# Reading a minibinder's interface with a Halobacteriales N-acetyltransferase

The target is an N-acetyltransferase from Halobacteriales, or possibly one domain of it: MRLRPVRESDREPIIDLHRAAIRSAGSDPDDVPGNEDLETPVESYRDIGGELLVLEADGGIVAMGGYKPRESGVELLRMAVAPDAQGEGYGSRLIGALEARASEAGYERVVLETAARQTQAMAFYPSRGYAETERRTEGSYEVVRFEKSLD

The starting design is a minibinder of 64 residues: SMLSAEELGKLVEEAIKKIGGKSEKAIKQLRKLFKQFVENKNNRKKQRRIYRRAMFSLKRWLGL

The site spans three stretches of the target: a helix and loop from Val42 to Gly49, a strand and loop from Lys68 to Glu71, and another helix and loop from Ser103 to Glu108. The binder faces them with its second and third helices and the loop residue Ser23.

All structures here are computer models, and every effect on binding is predicted from them rather than measured. Each mutant is compared with the parent, meaning the best design so far. Swaps are always in the binder, and target residues are labelled as such.

## 1. What happens with p.Arg49Tyr and p.Arg60Glu?

Prediction: The mutant ranks far worse. In the parent, Arg49 forms a salt bridge with target Glu108, and Arg60 forms one with target Asp47. The mutant has no reliable bound model. Losing both positive charges beside acidic partners is a likely cause, though the swaps cannot be judged separately.

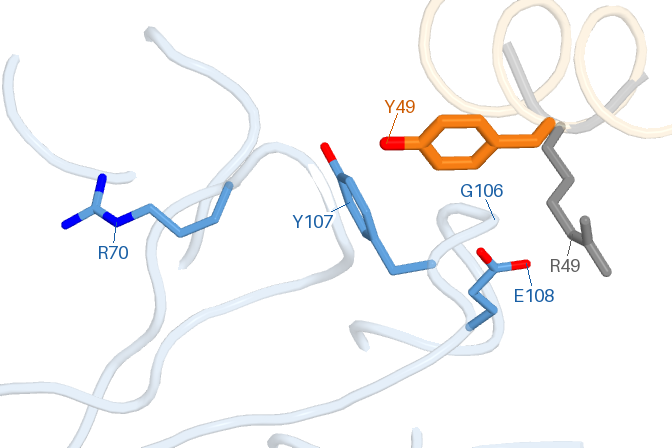
The p.Arg49Tyr swap is shown with the old side chain gray, the new one orange, and target Arg70, Gly106, Tyr107 and Glu108 blue. Throughout, dashed lines are the polar contacts of just the one model drawn; the text follows the consensus of the predictions, so the two can differ.

## 2. How do p.Ala26Lys and p.Phe56Met fare?

Prediction: Predicted affinity is much lower. The parent's Ala26 rests against target Asp47, and Phe56 against target Glu104 and Ala105. The mutant cannot be placed with confidence, so its contacts are unknown and either swap could be responsible.

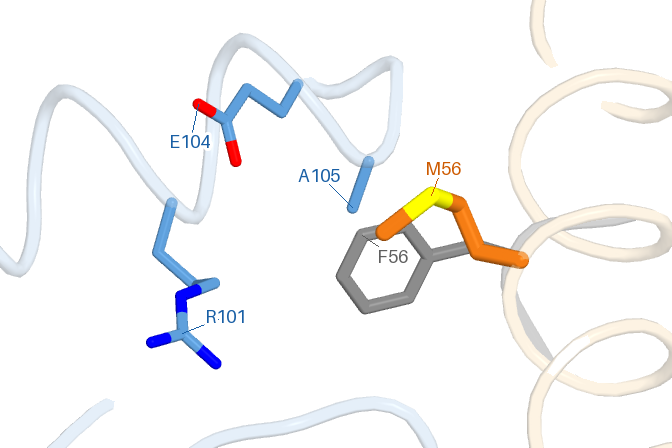
The p.Phe56Met swap appears beside target Arg101, Glu104 and Ala105.

## 3. What does p.Arg60Trp do?

Prediction: This swap is expected to hurt. Arg60 pairs with target Asp47 and hydrogen-bonds to the backbone of target Arg46, despite lying near that residue's positive charge. Tryptophan cannot supply the salt bridge, which may explain why no dependable pose emerges.

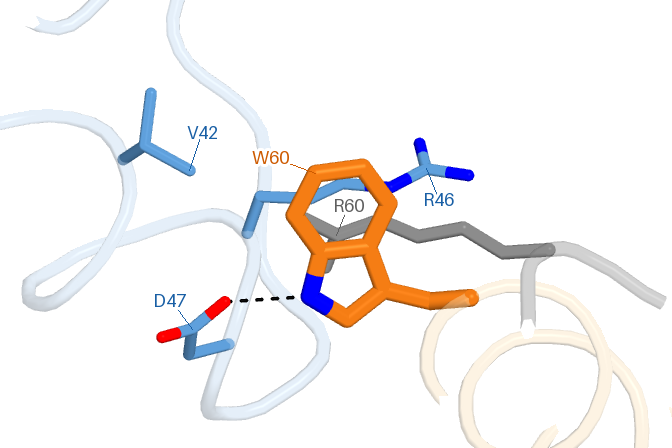
Target Val42, Arg46 and Asp47 are drawn around p.Arg60Trp.

## 4. Where does p.Lys25Leu rank?

Prediction: It ranks lower than the parent. Lys25, in the second helix, lies against target Glu43 and Ile48, while the leucine mutant's placement is uncertain. A branched, uncharged side chain may be a poorer match for this partly acidic surface.

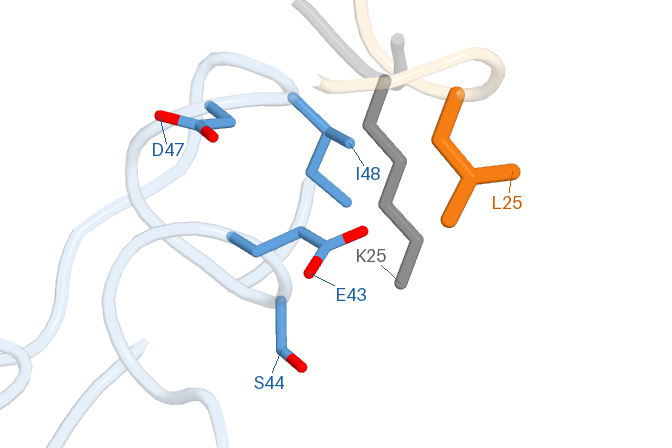
The p.Lys25Leu swap is shown with target Glu43, Ser44, Asp47 and Ile48.

## 5. What follows from p.Ala26Asn and p.Phe56Gly?

Prediction: The pair ranks far worse. No trustworthy model shows what replaces the contacts of Ala26 with target Asp47, or of Phe56 with target Glu104 and Ala105. Glycine offers no side chain and tends to loosen helices, but the asparagine may also contribute.

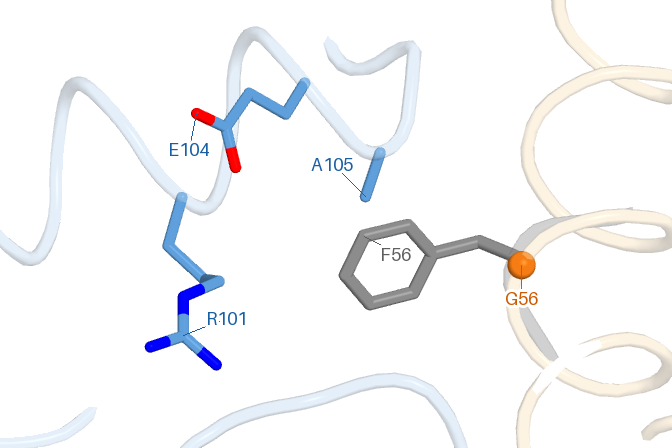
This view shows p.Phe56Gly near target Arg101, Glu104 and Ala105.

## 6. What about p.Arg53Phe with p.Trp61His?

Prediction: Together they are expected to hurt greatly. In the parent's third helix, Arg53 leans on target Tyr107 and Trp61 just grazes target Asp47. The mutant finds no convincing position on the target, and the cost of each swap remains unclear.

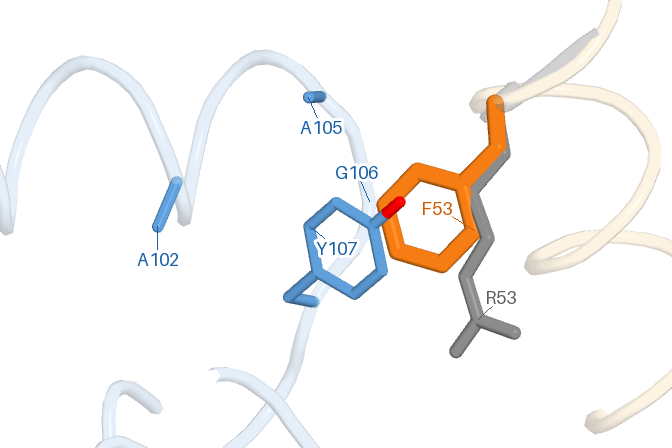
The p.Arg53Phe swap is drawn with target Ala102, Ala105, Gly106 and Tyr107.

## 7. How does p.Lys25Arg combine with p.Arg60Trp?

Prediction: The combination ranks worse. Arginine keeps the charge of Lys25 beside target Glu43 and Ile48, but tryptophan again removes the bridge to target Asp47. The binding mode is unresolved, as with p.Arg60Trp alone, so little can be concluded about Arg25.

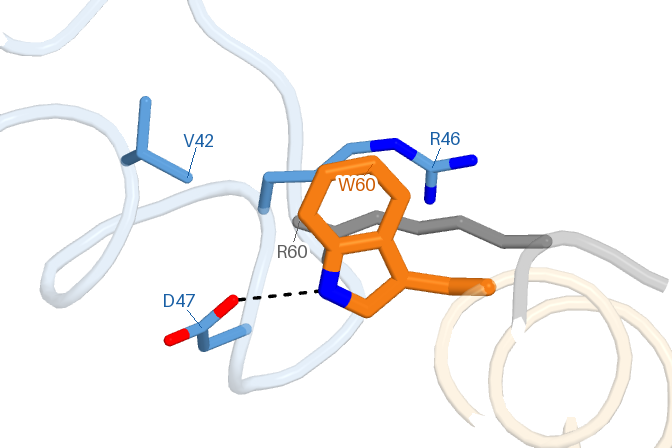
The p.Arg60Trp swap appears with target Val42, Arg46 and Asp47.

## 8. What happens with p.Ser23Asn and p.Ser57Ile?

Prediction: Predicted affinity is higher, and this mutant becomes the parent. Ser23 hydrogen-bonds to target Asp47, whereas Asn23 bonds to the backbone of target Glu43. Ser57 has no steady partner, but Ile57 settles against target Ile48 and Gly49, plausibly burying nonpolar surface.

Elsewhere, Lys32 gains a salt bridge to target Glu71, Arg49 meets target Gly106, and Arg52 bonds to the backbone of target Glu104. Lys25 and Ala26 lose their earlier packing. Either swap could drive this rearrangement.

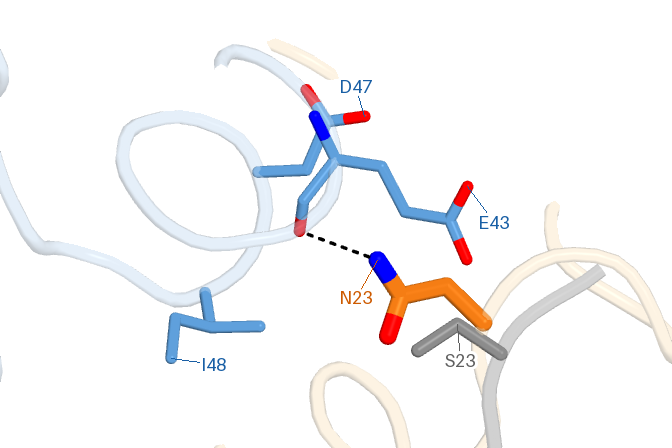
The p.Ser23Asn swap is shown beside target Glu43, Asp47 and Ile48.

## 9. What does p.Gln29Leu do?

Prediction: The mutant ranks far lower. Gln29 only brushes target Ile48, Pro69 and Tyr107, yet with leucine there is no reliable bound arrangement. Such light contacts do not explain so large an effect.

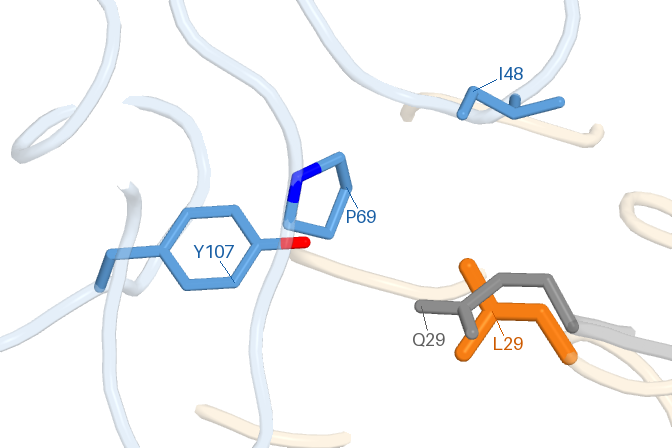
Target Ile48, Pro69 and Tyr107 are drawn around p.Gln29Leu.

## 10. How does p.Arg49Ile fare?

Prediction: Predicted affinity is lower. Ile49 keeps the contact with target Gly106 but gives up arginine's packing and salt bridge with target Glu108, the likeliest source of the penalty. Nearby, Arg53 trades one hydrogen bond to the backbone of target Ala105 for another.

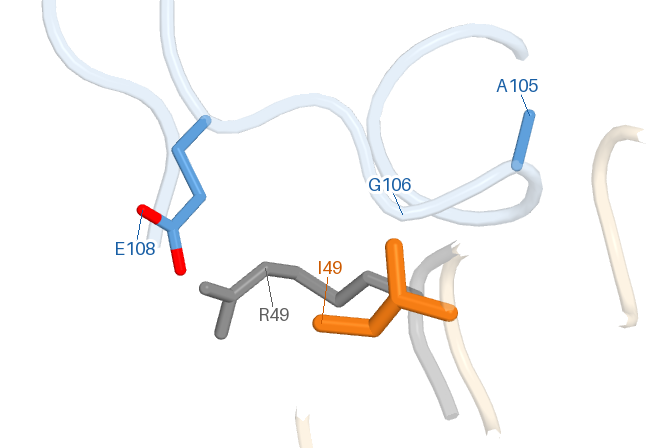
The p.Arg49Ile swap appears beside target Ala105, Gly106 and Glu108.

## 11. What follows from p.Arg31Lys and p.Tyr51His?

Prediction: The mutant ranks better, and both swaps are carried forward. Neither position touches the target consistently, before or after. Arg52 gains packing against target Gly106, which could reflect an indirect adjustment, but the contacts give no clear explanation.

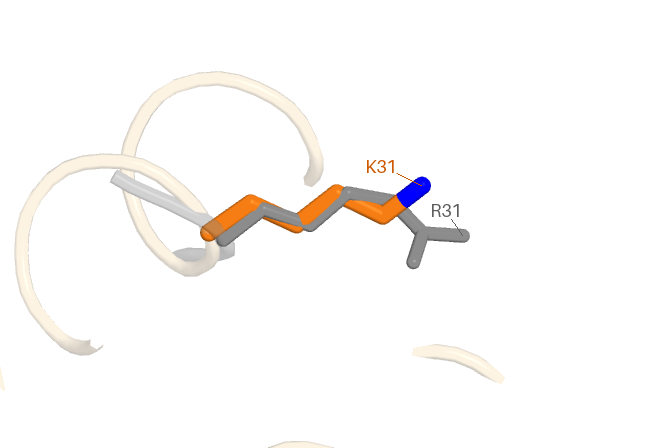
The p.Arg31Lys swap is shown with no target residue close enough to draw.

## 12. Where does p.Arg60Tyr rank?

Prediction: It ranks far worse than the parent. Arg60 now lies along target Arg46 while still pairing with target Asp47, and tyrosine leaves the docking uncertain. As with tryptophan, an aromatic ring seems unable to stand in for the positive charge.

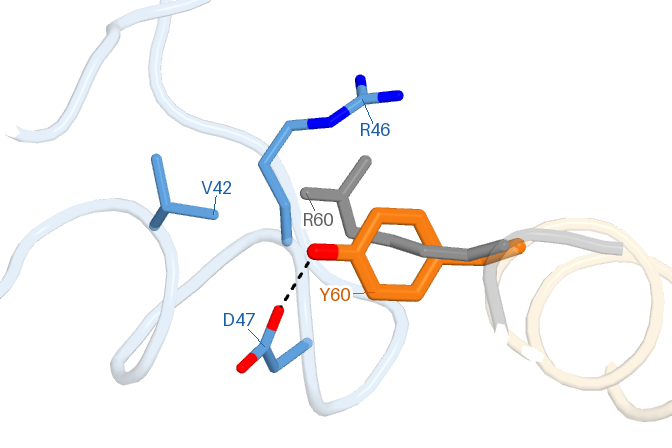
This view shows p.Arg60Tyr with target Val42, Arg46 and Asp47.

## 13. What about p.Lys32Tyr with p.Arg52Gln?

Prediction: Predicted affinity is much lower. Tyr32 merely skims target Glu71, where lysine makes a salt bridge. Gln52 stays against target Gly106 but lacks arginine's hydrogen bond to the backbone of target Glu104. Phe56 gains contact with target Ala105, while Arg49 leaves target Gly106. The lost polar interactions probably matter, in unknown proportions.

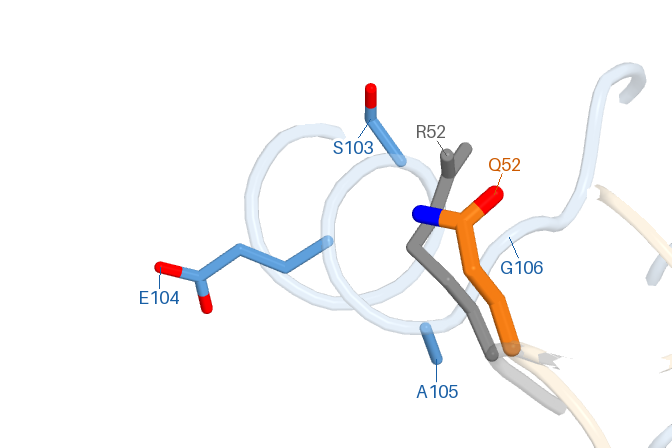
The p.Arg52Gln swap is drawn with target Ser103, Glu104, Ala105 and Gly106.

## 14. What does p.Asn23Ser do?

Prediction: Returning to serine is expected to hurt. The hydrogen bond to the backbone of target Glu43 disappears, leaving a glancing contact with target Ile48. Because Ile57 stays in place, this supports a contribution from Asn23 itself, perhaps through its longer reach.

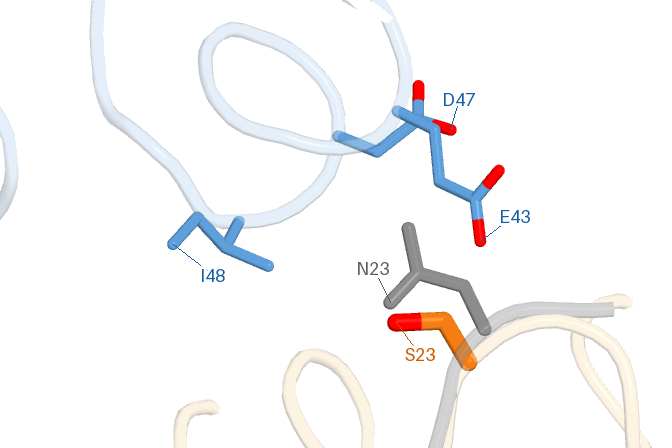
Target Glu43, Asp47 and Ile48 are shown around p.Asn23Ser.

## 15. How do p.Arg52Phe and p.Arg53Leu fare?

Prediction: This mutant ranks far lower. Between them, the parent's two arginines hydrogen-bond to the backbone of target Glu104, Ala105 and Gly106, and cover target Gly106 and Tyr107. No credible complex emerges with the nonpolar pair, which may suit these polar backbone groups poorly.

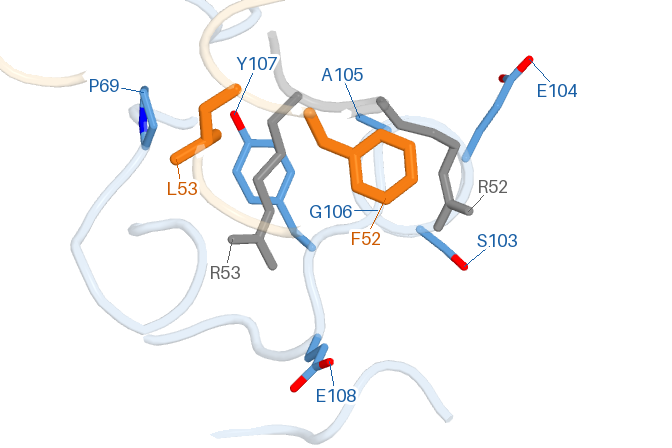
The p.Arg52Phe and p.Arg53Leu swaps appear with target Pro69 and the target stretch from Ser103 to Glu108.

## 16. What happens with p.Gln29Trp and p.Arg60Asp?

Prediction: The pair is expected to hurt severely. Tryptophan adds bulk where Gln29 lightly meets target Ile48, Pro69 and Tyr107, and aspartate reverses the charge that pairs with target Asp47. Crowding and repulsion are both plausible, but the modelled placement is too doubtful to tell.

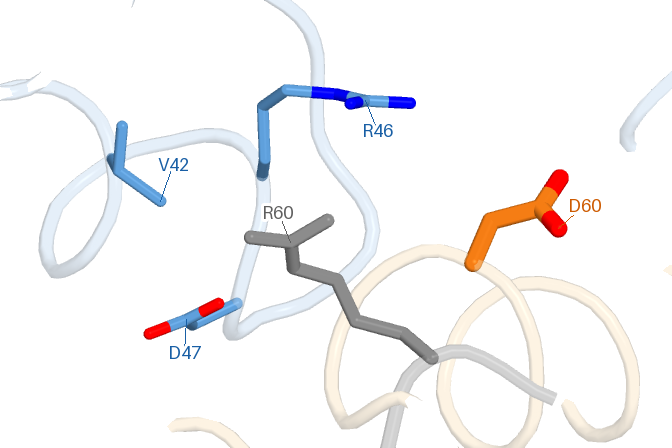
The p.Arg60Asp swap is shown beside target Val42, Arg46 and Asp47.

## 17. Where does p.Arg53Met rank?

Prediction: It ranks about level, and the parent is kept. Met53 preserves the backbone-to-backbone hydrogen bond with target Ala105 and the packing against target Gly106 and Tyr107. The hydrogen bond to target Gly106 goes, as does Arg52's contact with that residue. A long, flexible side chain may matter more here than charge.

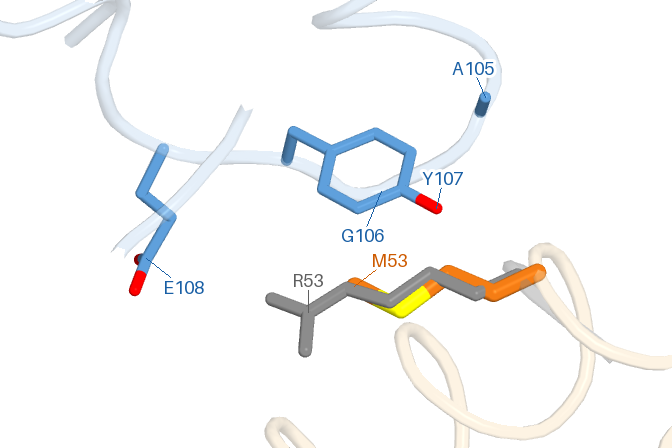
This view shows p.Arg53Met with target Ala105, Gly106, Tyr107 and Glu108.

## 18. How does p.Phe56Val fare?

Prediction: Predicted affinity is much higher, making this mutant the parent. Phe56 touches target Gly49, whereas Val56 nestles against both target Gly49 and Ala105. A compact, branched side chain may fit better between these two stretches of the site. The earlier methionine and glycine mutants are not clean comparisons, since both also alter position 26 in a different parent.

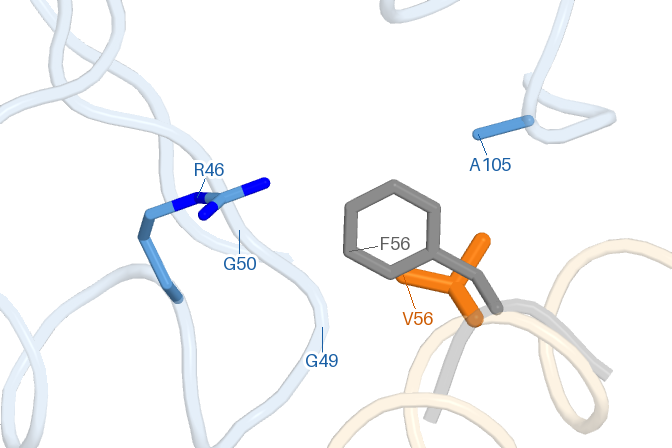
The p.Phe56Val swap is drawn with target Arg46, Gly49, Gly50 and Ala105.

## 19. What does p.Arg52Pro do?

Prediction: The mutant ranks worse. Pro52 contacts target Ala105 in place of arginine's hydrogen bond to target Glu104 and packing against target Gly106. Arg49 also loses touch with target Gly106. The missing bond may be the cause, and proline could also strain the third helix.

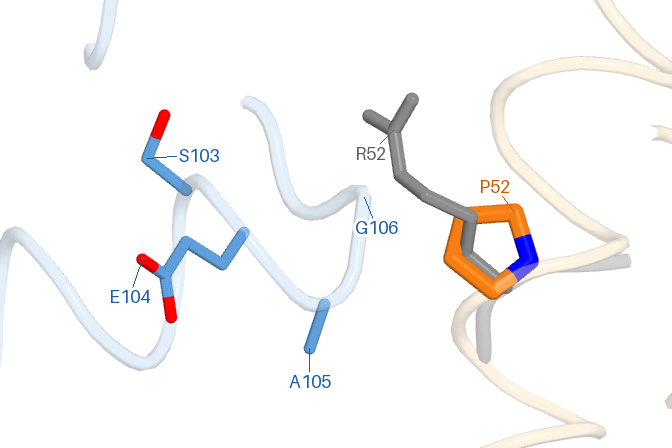
The p.Arg52Pro swap appears beside target Ser103, Glu104, Ala105 and Gly106.

## What this target wants from a binder

The best design overall is mutant 18: SMLSAEELGKLVEEAIKKIGGKNEKAIKQLKKLFKQFVENKNNRKKQRRIHRRAMVILKRWLGL

It carries p.Ser23Asn, p.Arg31Lys, p.Tyr51His, p.Phe56Val and p.Ser57Ile. It ranks far better than the start, and its interface is modelled with confidence.

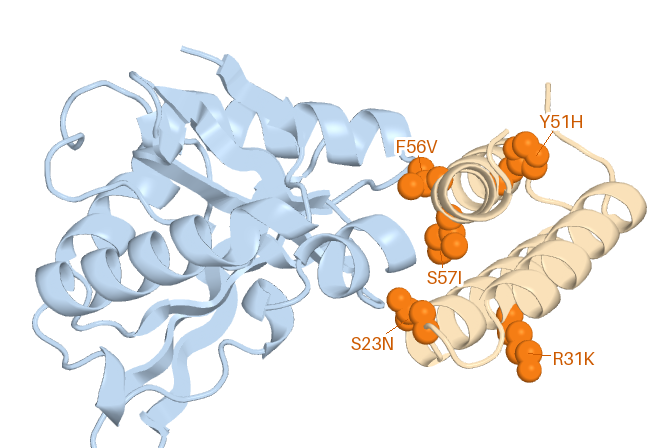
The whole final complex is shown with the target pale blue, the binder pale orange, and side chains that differ from the start as orange spheres.

The predictions favor positive side chains opposite the target's acids: Arg60 for target Asp47, Arg49 for target Glu108 and, on the weaker evidence of a double swap, Lys32 for target Glu71. They also favor hydrogen-bond donors that reach the target's backbone, with Asn23 meeting target Glu43 and Arg52 meeting target Glu104.

In the middle of the third helix, they favor a compact nonpolar Val56 against target Gly49 and Ala105. Position 53 accepts a long arginine or methionine over target Gly106 and Tyr107. Ile57 and Ala26 contact target Ile48, and Trp61 both rests on target Asp47 and bonds to its backbone, though none of these three is tested alone.

The predictions argue against aromatic or acidic residues at position 60, removing the charge at 49, proline at 52 and serine at 23. They also favor keeping Gln29, where leucine is costly even though the glutamine makes little contact with the target.